# Nanobody edits against a Rhizoctonia solani inhibitor I9 domain-containing protein

Target sequence: MSNTSSAPIFLASHNAIPNKYLVRLNDDADVSSHLNWLQQRPNDGLSKVEVTNKFKSINGYGAELGGPVLNELANRPEVKTIAQDRQADW

Starting nanobody (numbered sequentially, like the target): DVQLVESGGGLVQPGGSLRLSCAASESILPFLDVAWYRQGPGEQRELVAVITKFDSIKYADSVKGRFTISRDNAKNMVYLLMSNLRPEDTAVYYCNRDRNGPWGQGTQVTVSS

In silico complex, binder last:
Amino acid sequence: MSNTSSAPIFLASHNAIPNKYLVRLNDDADVSSHLNWLQQRPNDGLSKVEVTNKFKSINGYGAELGGPVLNELANRPEVKTIAQDRQADW
Amino acid sequence: DVQLVESGGGLVQPGGSLRLSCAASESILPFLDVAWYRQGPGEQRELVAVITKFDSIKYADSVKGRFTISRDNAKNMVYLLMSNLRPEDTAVYYCNRDRNGPWGQGTQVTVSS
Repeated sequence: MSNTSSAPIFLASHNAIPNKYLVRLNDDADVSSHLNWLQQRPNDGLSKVEVTNKFKSINGYGAELGGPVLNELANRPEVKTIAQDRQADW
Repeated sequence: DVQLVESGGGLVQPGGSLRLSCAASESILPFLDVAWYRQGPGEQRELVAVITKFDSIKYADSVKGRFTISRDNAKNMVYLLMSNLRPEDTAVYYCNRDRNGPWGQGTQVTVSS
């Protein structure tokens, strides 16, 4: 009812890292509860989830995510933004 | 598309300090690697410092121990604190997501006695 839209997903246009995403939660979200939900999802071999990094300065994380998990994640009310990770060339 | 805008340049004496700012136009700055580059008169643009999205930091050898890069995600800013400045630090300074552009106008730093 109050959750009428999914979080935006920003895809990488260059140097995308396959299946690697960066997830920002709302500042007041409990990241531990969120990750517990994420990692307890049924594993059907196509929905693999592996948290690879936690951010120090925002409430968020990086993870390897299968395609169906990505859309489900975007629909979570505590998820603010998702972006596809990329390899910067600096 | 994210635009990064440099500011904070100026004229400073050798041994002085200056803080440059890099402002992002959108709130995805925490997901970006951000790098500072500089281009001196008649020179090629060179990498100065990088802060990755996971807060790992790299500096060019010529500035290690004198420059500090930092990120303030609440203010949507990346900073370059330059200390103990030398005449050879004179350049236009740019911030960007990587070397591939697009480049802003940059901010001029001039170190002169």

All structures and binding effects here were computed rather than measured, and may be mistaken.

## CDR1, CDR2 and CDR3 contacts

Step 1, p.Pro30Met with p.Lys58Arg, left predicted affinity essentially unchanged. In CDR1, methionine kept proline's contact with target Ile58 and also reached Arg24. In CDR2, arginine only grazed target Trp90, as lysine had. The starting design remained the reference.

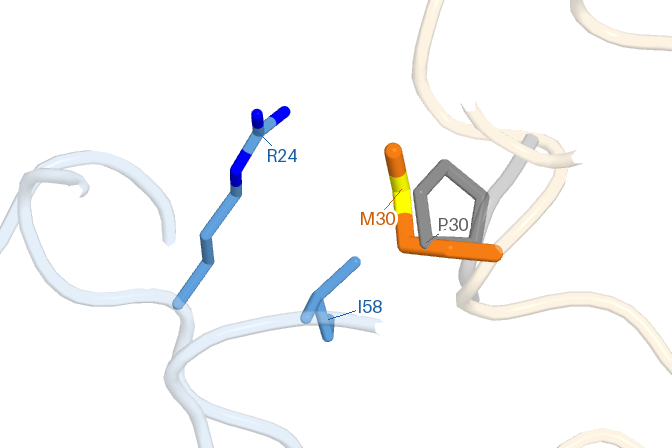
The p.Pro30Met edit beside target Arg24 and Ile58, with the old side chain gray, the new one orange and target residues blue. Here and below, any dashes link polar atoms that lie close in one sampled model; some don't hold up in repeat predictions, and the text doesn't count them.

Step 2 combined p.Leu32Met, p.Asp98Gly and p.Asn100Ser, and was predicted to improve binding, becoming the reference. In CDR3, Gly98 gave up a salt bridge to target Arg86, while Ser100 turned a glancing contact with target Asp89 into hydrogen bonds. Smaller residues may have let the loop settle better. Binder position 32 made no stable contact either way.

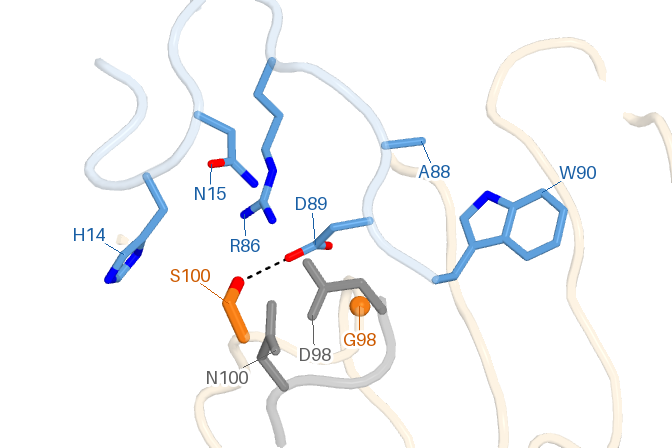
The p.Asp98Gly and p.Asn100Ser edits near target Arg86 and Asp89.

Predicted affinity fell in step 3, with p.Ile28Val and p.Val50Ala. The shorter side chains still touched the same target residues, Phe10 and Thr81 for Val28 and Trp90 for Ala50, but probably buried less surface. Binder Asp33 also lost its hydrogen bond to Trp90.

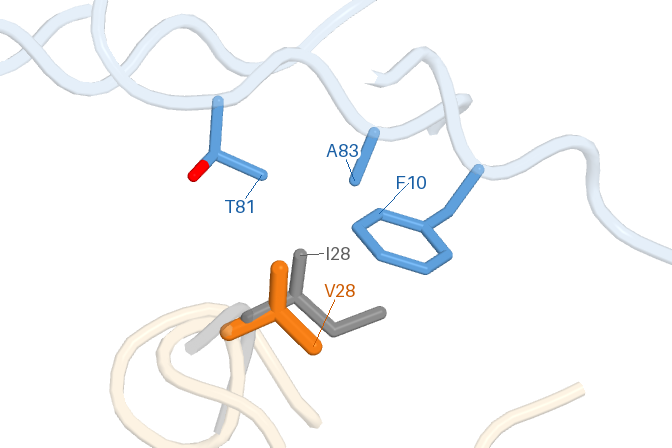
The p.Ile28Val edit beside target Phe10 and Thr81.

Step 4, p.Val50Arg with p.Phe54Leu, was predicted to weaken binding. Arginine lay against target Trp90 as valine had, but binder Leu47's packing and Asp33's hydrogen bond there disappeared. Leu54 only brushed target Asn53 and Phe55, where phenylalanine had packed.

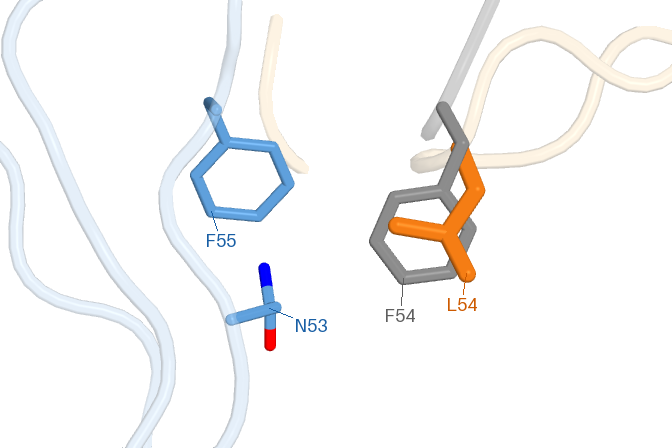
The p.Phe54Leu edit beside target Asn53 and Phe55.

Step 5 paired p.Phe54Leu with p.Gly101Asp; predicted affinity rose, and both entered the reference. Leucine kept packing on target Phe55. Where glycine had made no lasting contact, Asp101 formed a salt bridge with target Arg86 and a hydrogen bond with His14, plausibly outweighing repulsion from nearby Asp89. Leucine's presence here suggests that Arg50 was the likelier problem in step 4.

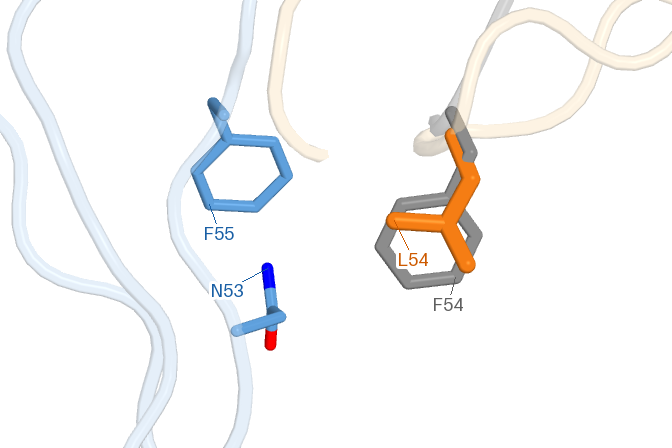
The p.Phe54Leu edit with target Asn53 and Phe55.

## The target's Phe10, Leu22 and Arg86 surfaces

With p.Phe31Val and p.Asp101Thr, step 6 was predicted to bind more weakly. Binder Phe31 had spanned target Leu22, Val23, Arg24, Phe55, Ile58 and Ala83; the smaller valine reached only Leu22, Phe55 and Ile58. Neutral Thr101 lost the bonds to target His14 and Arg86. Either loss could have mattered.

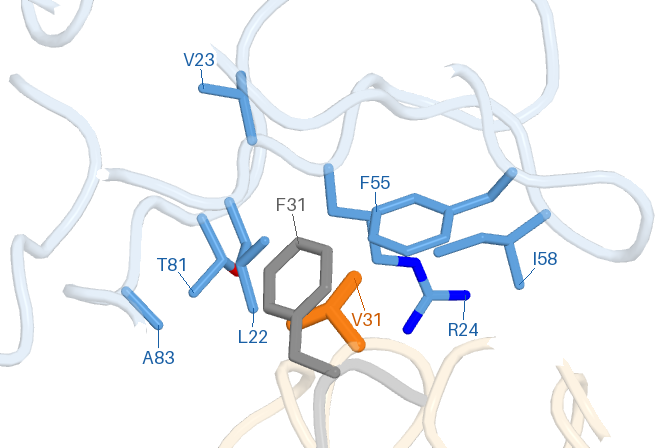
The p.Phe31Val edit among target Leu22, Arg24, Phe55 and Ile58.

Step 7 introduced p.Ile28Lys, p.Thr52Ile and p.Arg97Leu, and was predicted to impair binding severely. Lys28 kept target Phe10 but lost Thr81 and Ala83, perhaps because a charged side chain suited that patch poorly. Leu97 no longer packed on target Arg86. Ile52 made firmer contact with target Trp90, but binder Phe31 lost target Val23 and Phe55.

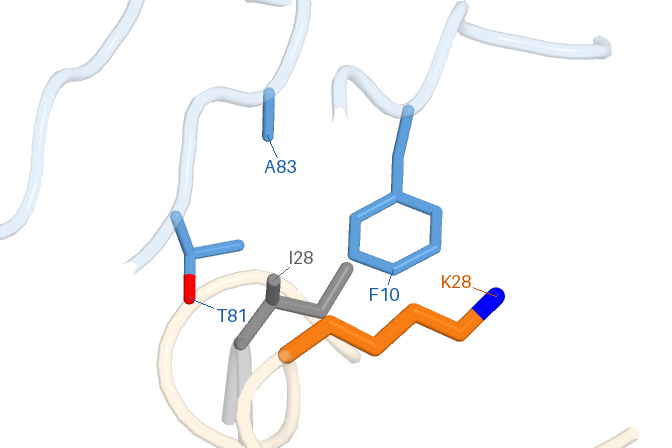
The p.Ile28Lys edit near target Phe10, Thr81 and Ala83.

Predicted affinity dropped sharply in step 8, with p.Pro30Val and p.Gly98Thr. Valine touched target Ile58 just as proline had. Unlike glycine, Thr98 hydrogen-bonded to target Arg86 and packed on Asp89, but binder Ser100 lost its bond to target His14 and a backbone bond with Asp89. The branched side chain may have displaced the loop.

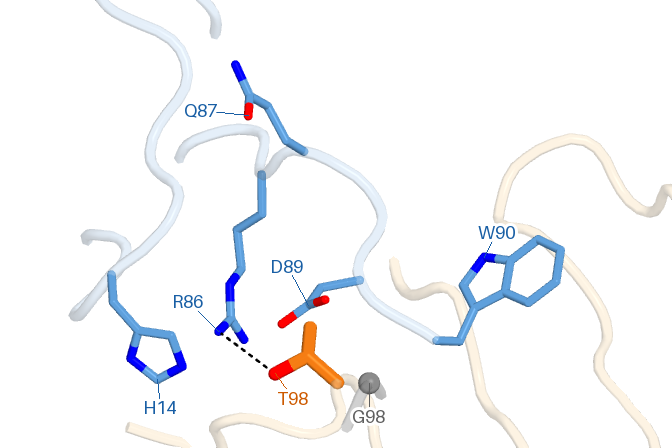
The p.Gly98Thr edit near target His14, Arg86 and Asp89.

Step 9, comprising p.Phe31Gln, p.Asp55Pro and p.Gly98Asp, was predicted to weaken binding greatly. Gln31 hydrogen-bonded to target Thr81 and the Leu22 backbone but gave up packing on Phe55 and Ile58, probably a poor trade on a largely nonpolar surface. Binder Pro55 lost aspartate's bond to target Ser57. Asp98 bonded to target Arg86 and His14, while binder Ser100 suffered the same losses as in step 8.

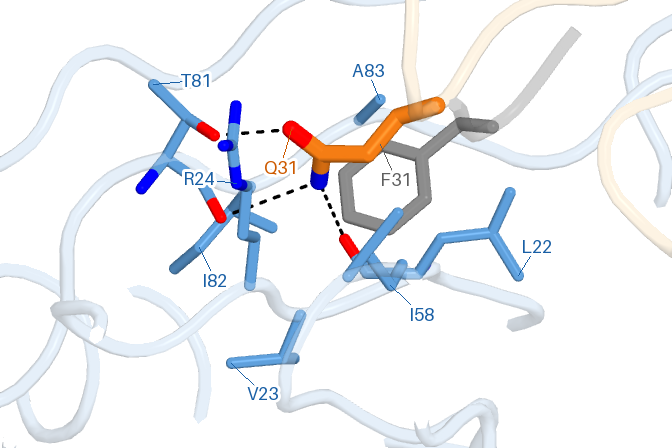
The p.Phe31Gln edit among target Leu22, Arg24 and Thr81.

## The target's C-terminal stretch

Step 10, p.Asp33Asn with p.Arg97Asp, was predicted to bind much more weakly. Asp97 replaced a like-charge pairing with a salt bridge to target Arg86, yet binder Arg99 lost its backbone hydrogen bond with target Asp89. Asn33 touched target Trp90 without aspartate's hydrogen bond, and binder Leu47 and Lys58 lost that ring. Better charge matching apparently could not compensate.

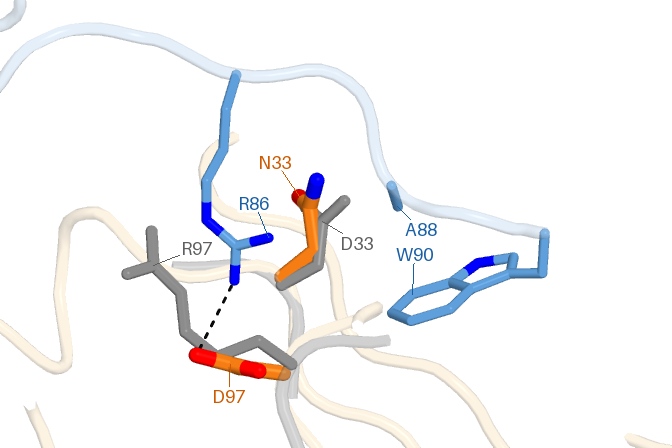
The p.Arg97Asp and p.Asp33Asn edits near target Arg86 and Trp90.

In step 11, p.Gly98Asp and p.Ser100Asn restored two starting residues, and predicted affinity fell steeply. Asp98 regained its salt bridge with target Arg86, but Asn100 lacked serine's bond to target His14 and its backbone bond with Asp89. Because Met32 stayed, the result supported the Gly98–Ser100 pair without separating the two.

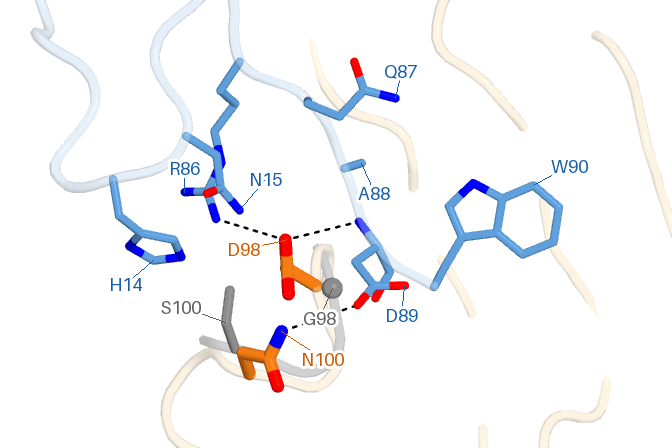
The p.Gly98Asp and p.Ser100Asn edits near target His14, Arg86 and Asp89.

## Around target Arg24 and Thr81

Step 12, p.Ser27Ala with p.Pro30Tyr, was predicted to strengthen binding greatly and became the reference. Ala27 gave up hydrogen bonds to target Arg24 and Thr81. Tyr30 kept proline's contact with target Ile58, packed on Arg24 and hydrogen-bonded to Thr81, while binder Phe31 extended to target Thr81 and Ile82. Methionine had also reached Arg24 without a net predicted gain, so tyrosine's ring and hydroxyl may have mattered, though Ala27 could share the credit.

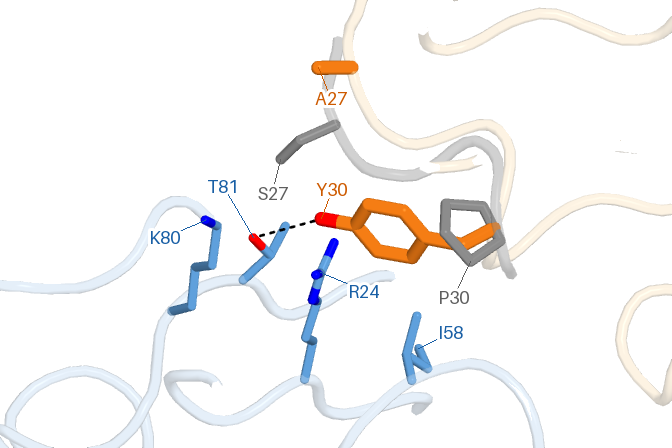
The p.Pro30Tyr and p.Ser27Ala edits near target Arg24, Ile58 and Thr81.

Step 13 made p.Phe31Tyr and p.Gly98Ile, and was predicted to impair binding heavily. The complex could not be modelled reliably, so contacts offered no explanation. A hydroxyl in Phe31's snug site or bulk at binder position 98 could have been responsible.

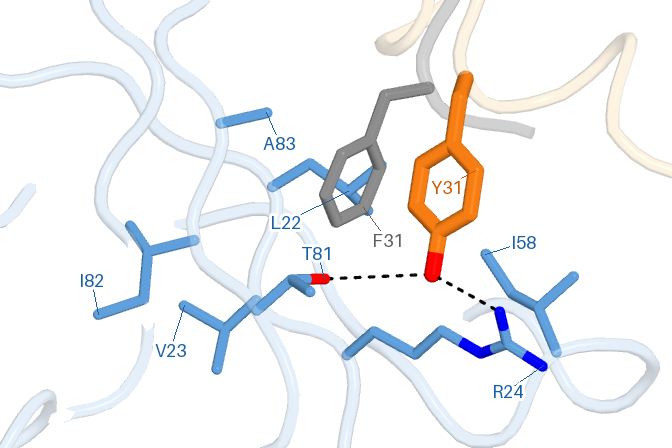
The p.Phe31Tyr edit with target Leu22, Arg24 and Ile58.

## Across the three binder loops

Predicted affinity fell far in step 14, with p.Val50Gly, p.Arg97Lys and p.Asp101Ile. Gly50 scarcely touched target Trp90, and binder Asp33 again lost its bond there. Lys97 exchanged packing on target Arg86 for a backbone hydrogen bond. Nonpolar Ile101 could not replace aspartate's bonds to target His14 and Arg86.

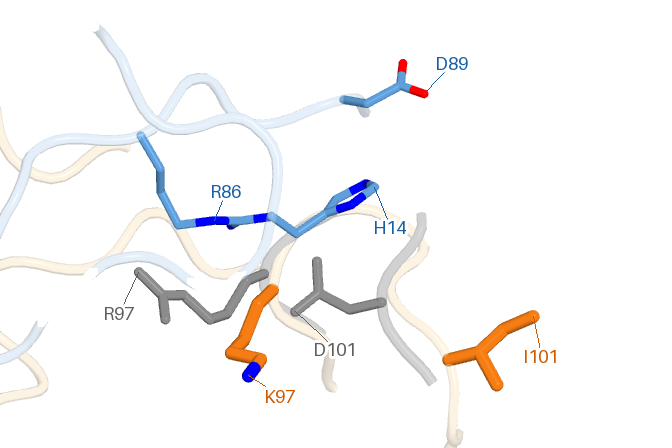
The p.Arg97Lys and p.Asp101Ile edits near target His14, Arg86 and Asp89.

Step 15 combined p.Tyr30Phe, p.Phe31Tyr and p.Leu54Asn, and was predicted to bind far more weakly. Phe30, lacking the hydroxyl that had bonded target Thr81, held no stable contact. Tyr31 retained only target Phe55 and Ile58, and polar Asn54 lost Phe55. The two CDR1 rings did not appear interchangeable, although Asn54 clouded that reading.

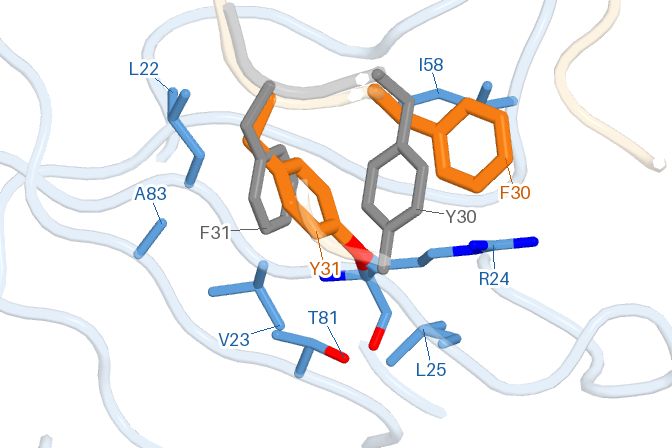
The p.Phe31Tyr and p.Tyr30Phe edits near target Arg24, Ile58 and Thr81.

Step 16, with p.Ile28Phe, p.Val50Tyr and p.Asp101Glu, was predicted to weaken binding substantially. Phe28 added target Thr81 to its Phe10 contact. Tyr50 still packed on target Trp90 but may have crowded it, since binder Leu47's contact and Asp33's hydrogen bond vanished. Glu101 kept aspartate's charge but none of its contacts, suggesting that length mattered too.

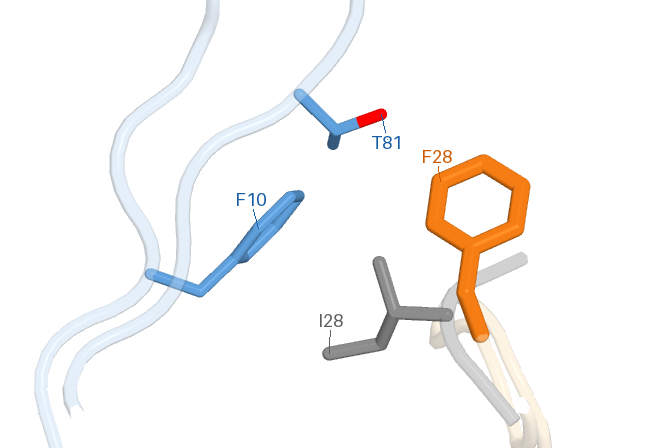
The p.Ile28Phe edit beside target Phe10 and Thr81.

In step 17, p.Leu54Tyr and p.Gly98Tyr brought a large fall in predicted affinity. Tyr54 kept target Phe55 and added Asn53. Tyr98 packed on target Ala88 and Asp89, which glycine had at most grazed, but binder Arg99 lost its backbone bond with Asp89, again suggesting a displaced loop.

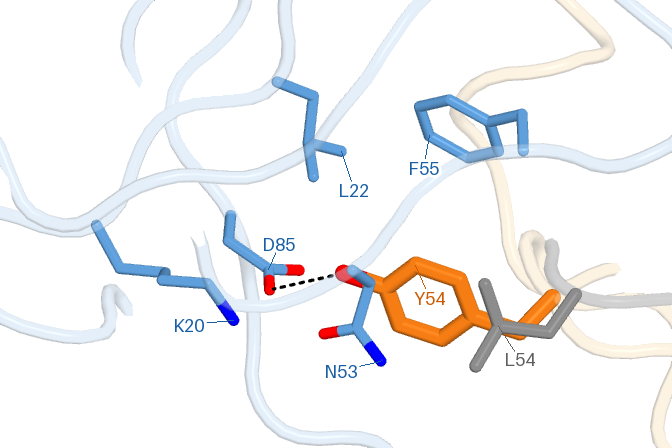
The p.Leu54Tyr edit beside target Asn53 and Phe55.

## What the predictions favored

The step 12 design was the best overall, with a confidently modelled interface and much higher predicted affinity than the start. It carried p.Ser27Ala, p.Pro30Tyr, p.Leu32Met, p.Phe54Leu, p.Asp98Gly, p.Asn100Ser and p.Gly101Asp.

Final sequence: DVQLVESGGGLVQPGGSLRLSCAASEAILYFMDVAWYRQGPGEQRELVAVITKLDSIKYADSVKGRFTISRDNAKNMVYLLMSNLRPEDTAVYYCNRGRSDPWGQGTQVTVSS

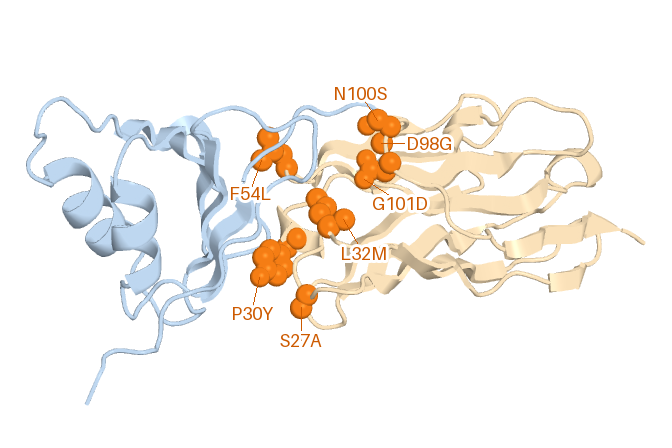
The final complex, with the target pale blue, the binder pale orange and side chains differing from the start as orange spheres.

Edits always came in groups, so individual preferences remain inferences. On the target surface around Leu22, Arg24, Phe55, Ile58 and Thr81, the predictions favored binder Phe31 for broad nonpolar packing, Tyr30 for packing and a hydrogen bond, and Leu54 at the edge. Binder Lys53 added a salt bridge to target Asp85, and Ile28 supplied a nonpolar partner for target Phe10. Target Trp90 was best served by a medium-sized nonpolar residue, Val50, beside a hydrogen-bond acceptor, Asp33.

Against target His14, Arg86 and Asp89, the predictions favored binder Arg97 for packing, Gly98 for room, Ser100 for small polar contacts and Asp101 for a short acidic side chain. They argued against adding a side chain at binder position 98, replacing Phe31, Val50, Arg97 or Asp101, and gaining a salt bridge at the expense of CDR3's existing hydrogen bonds.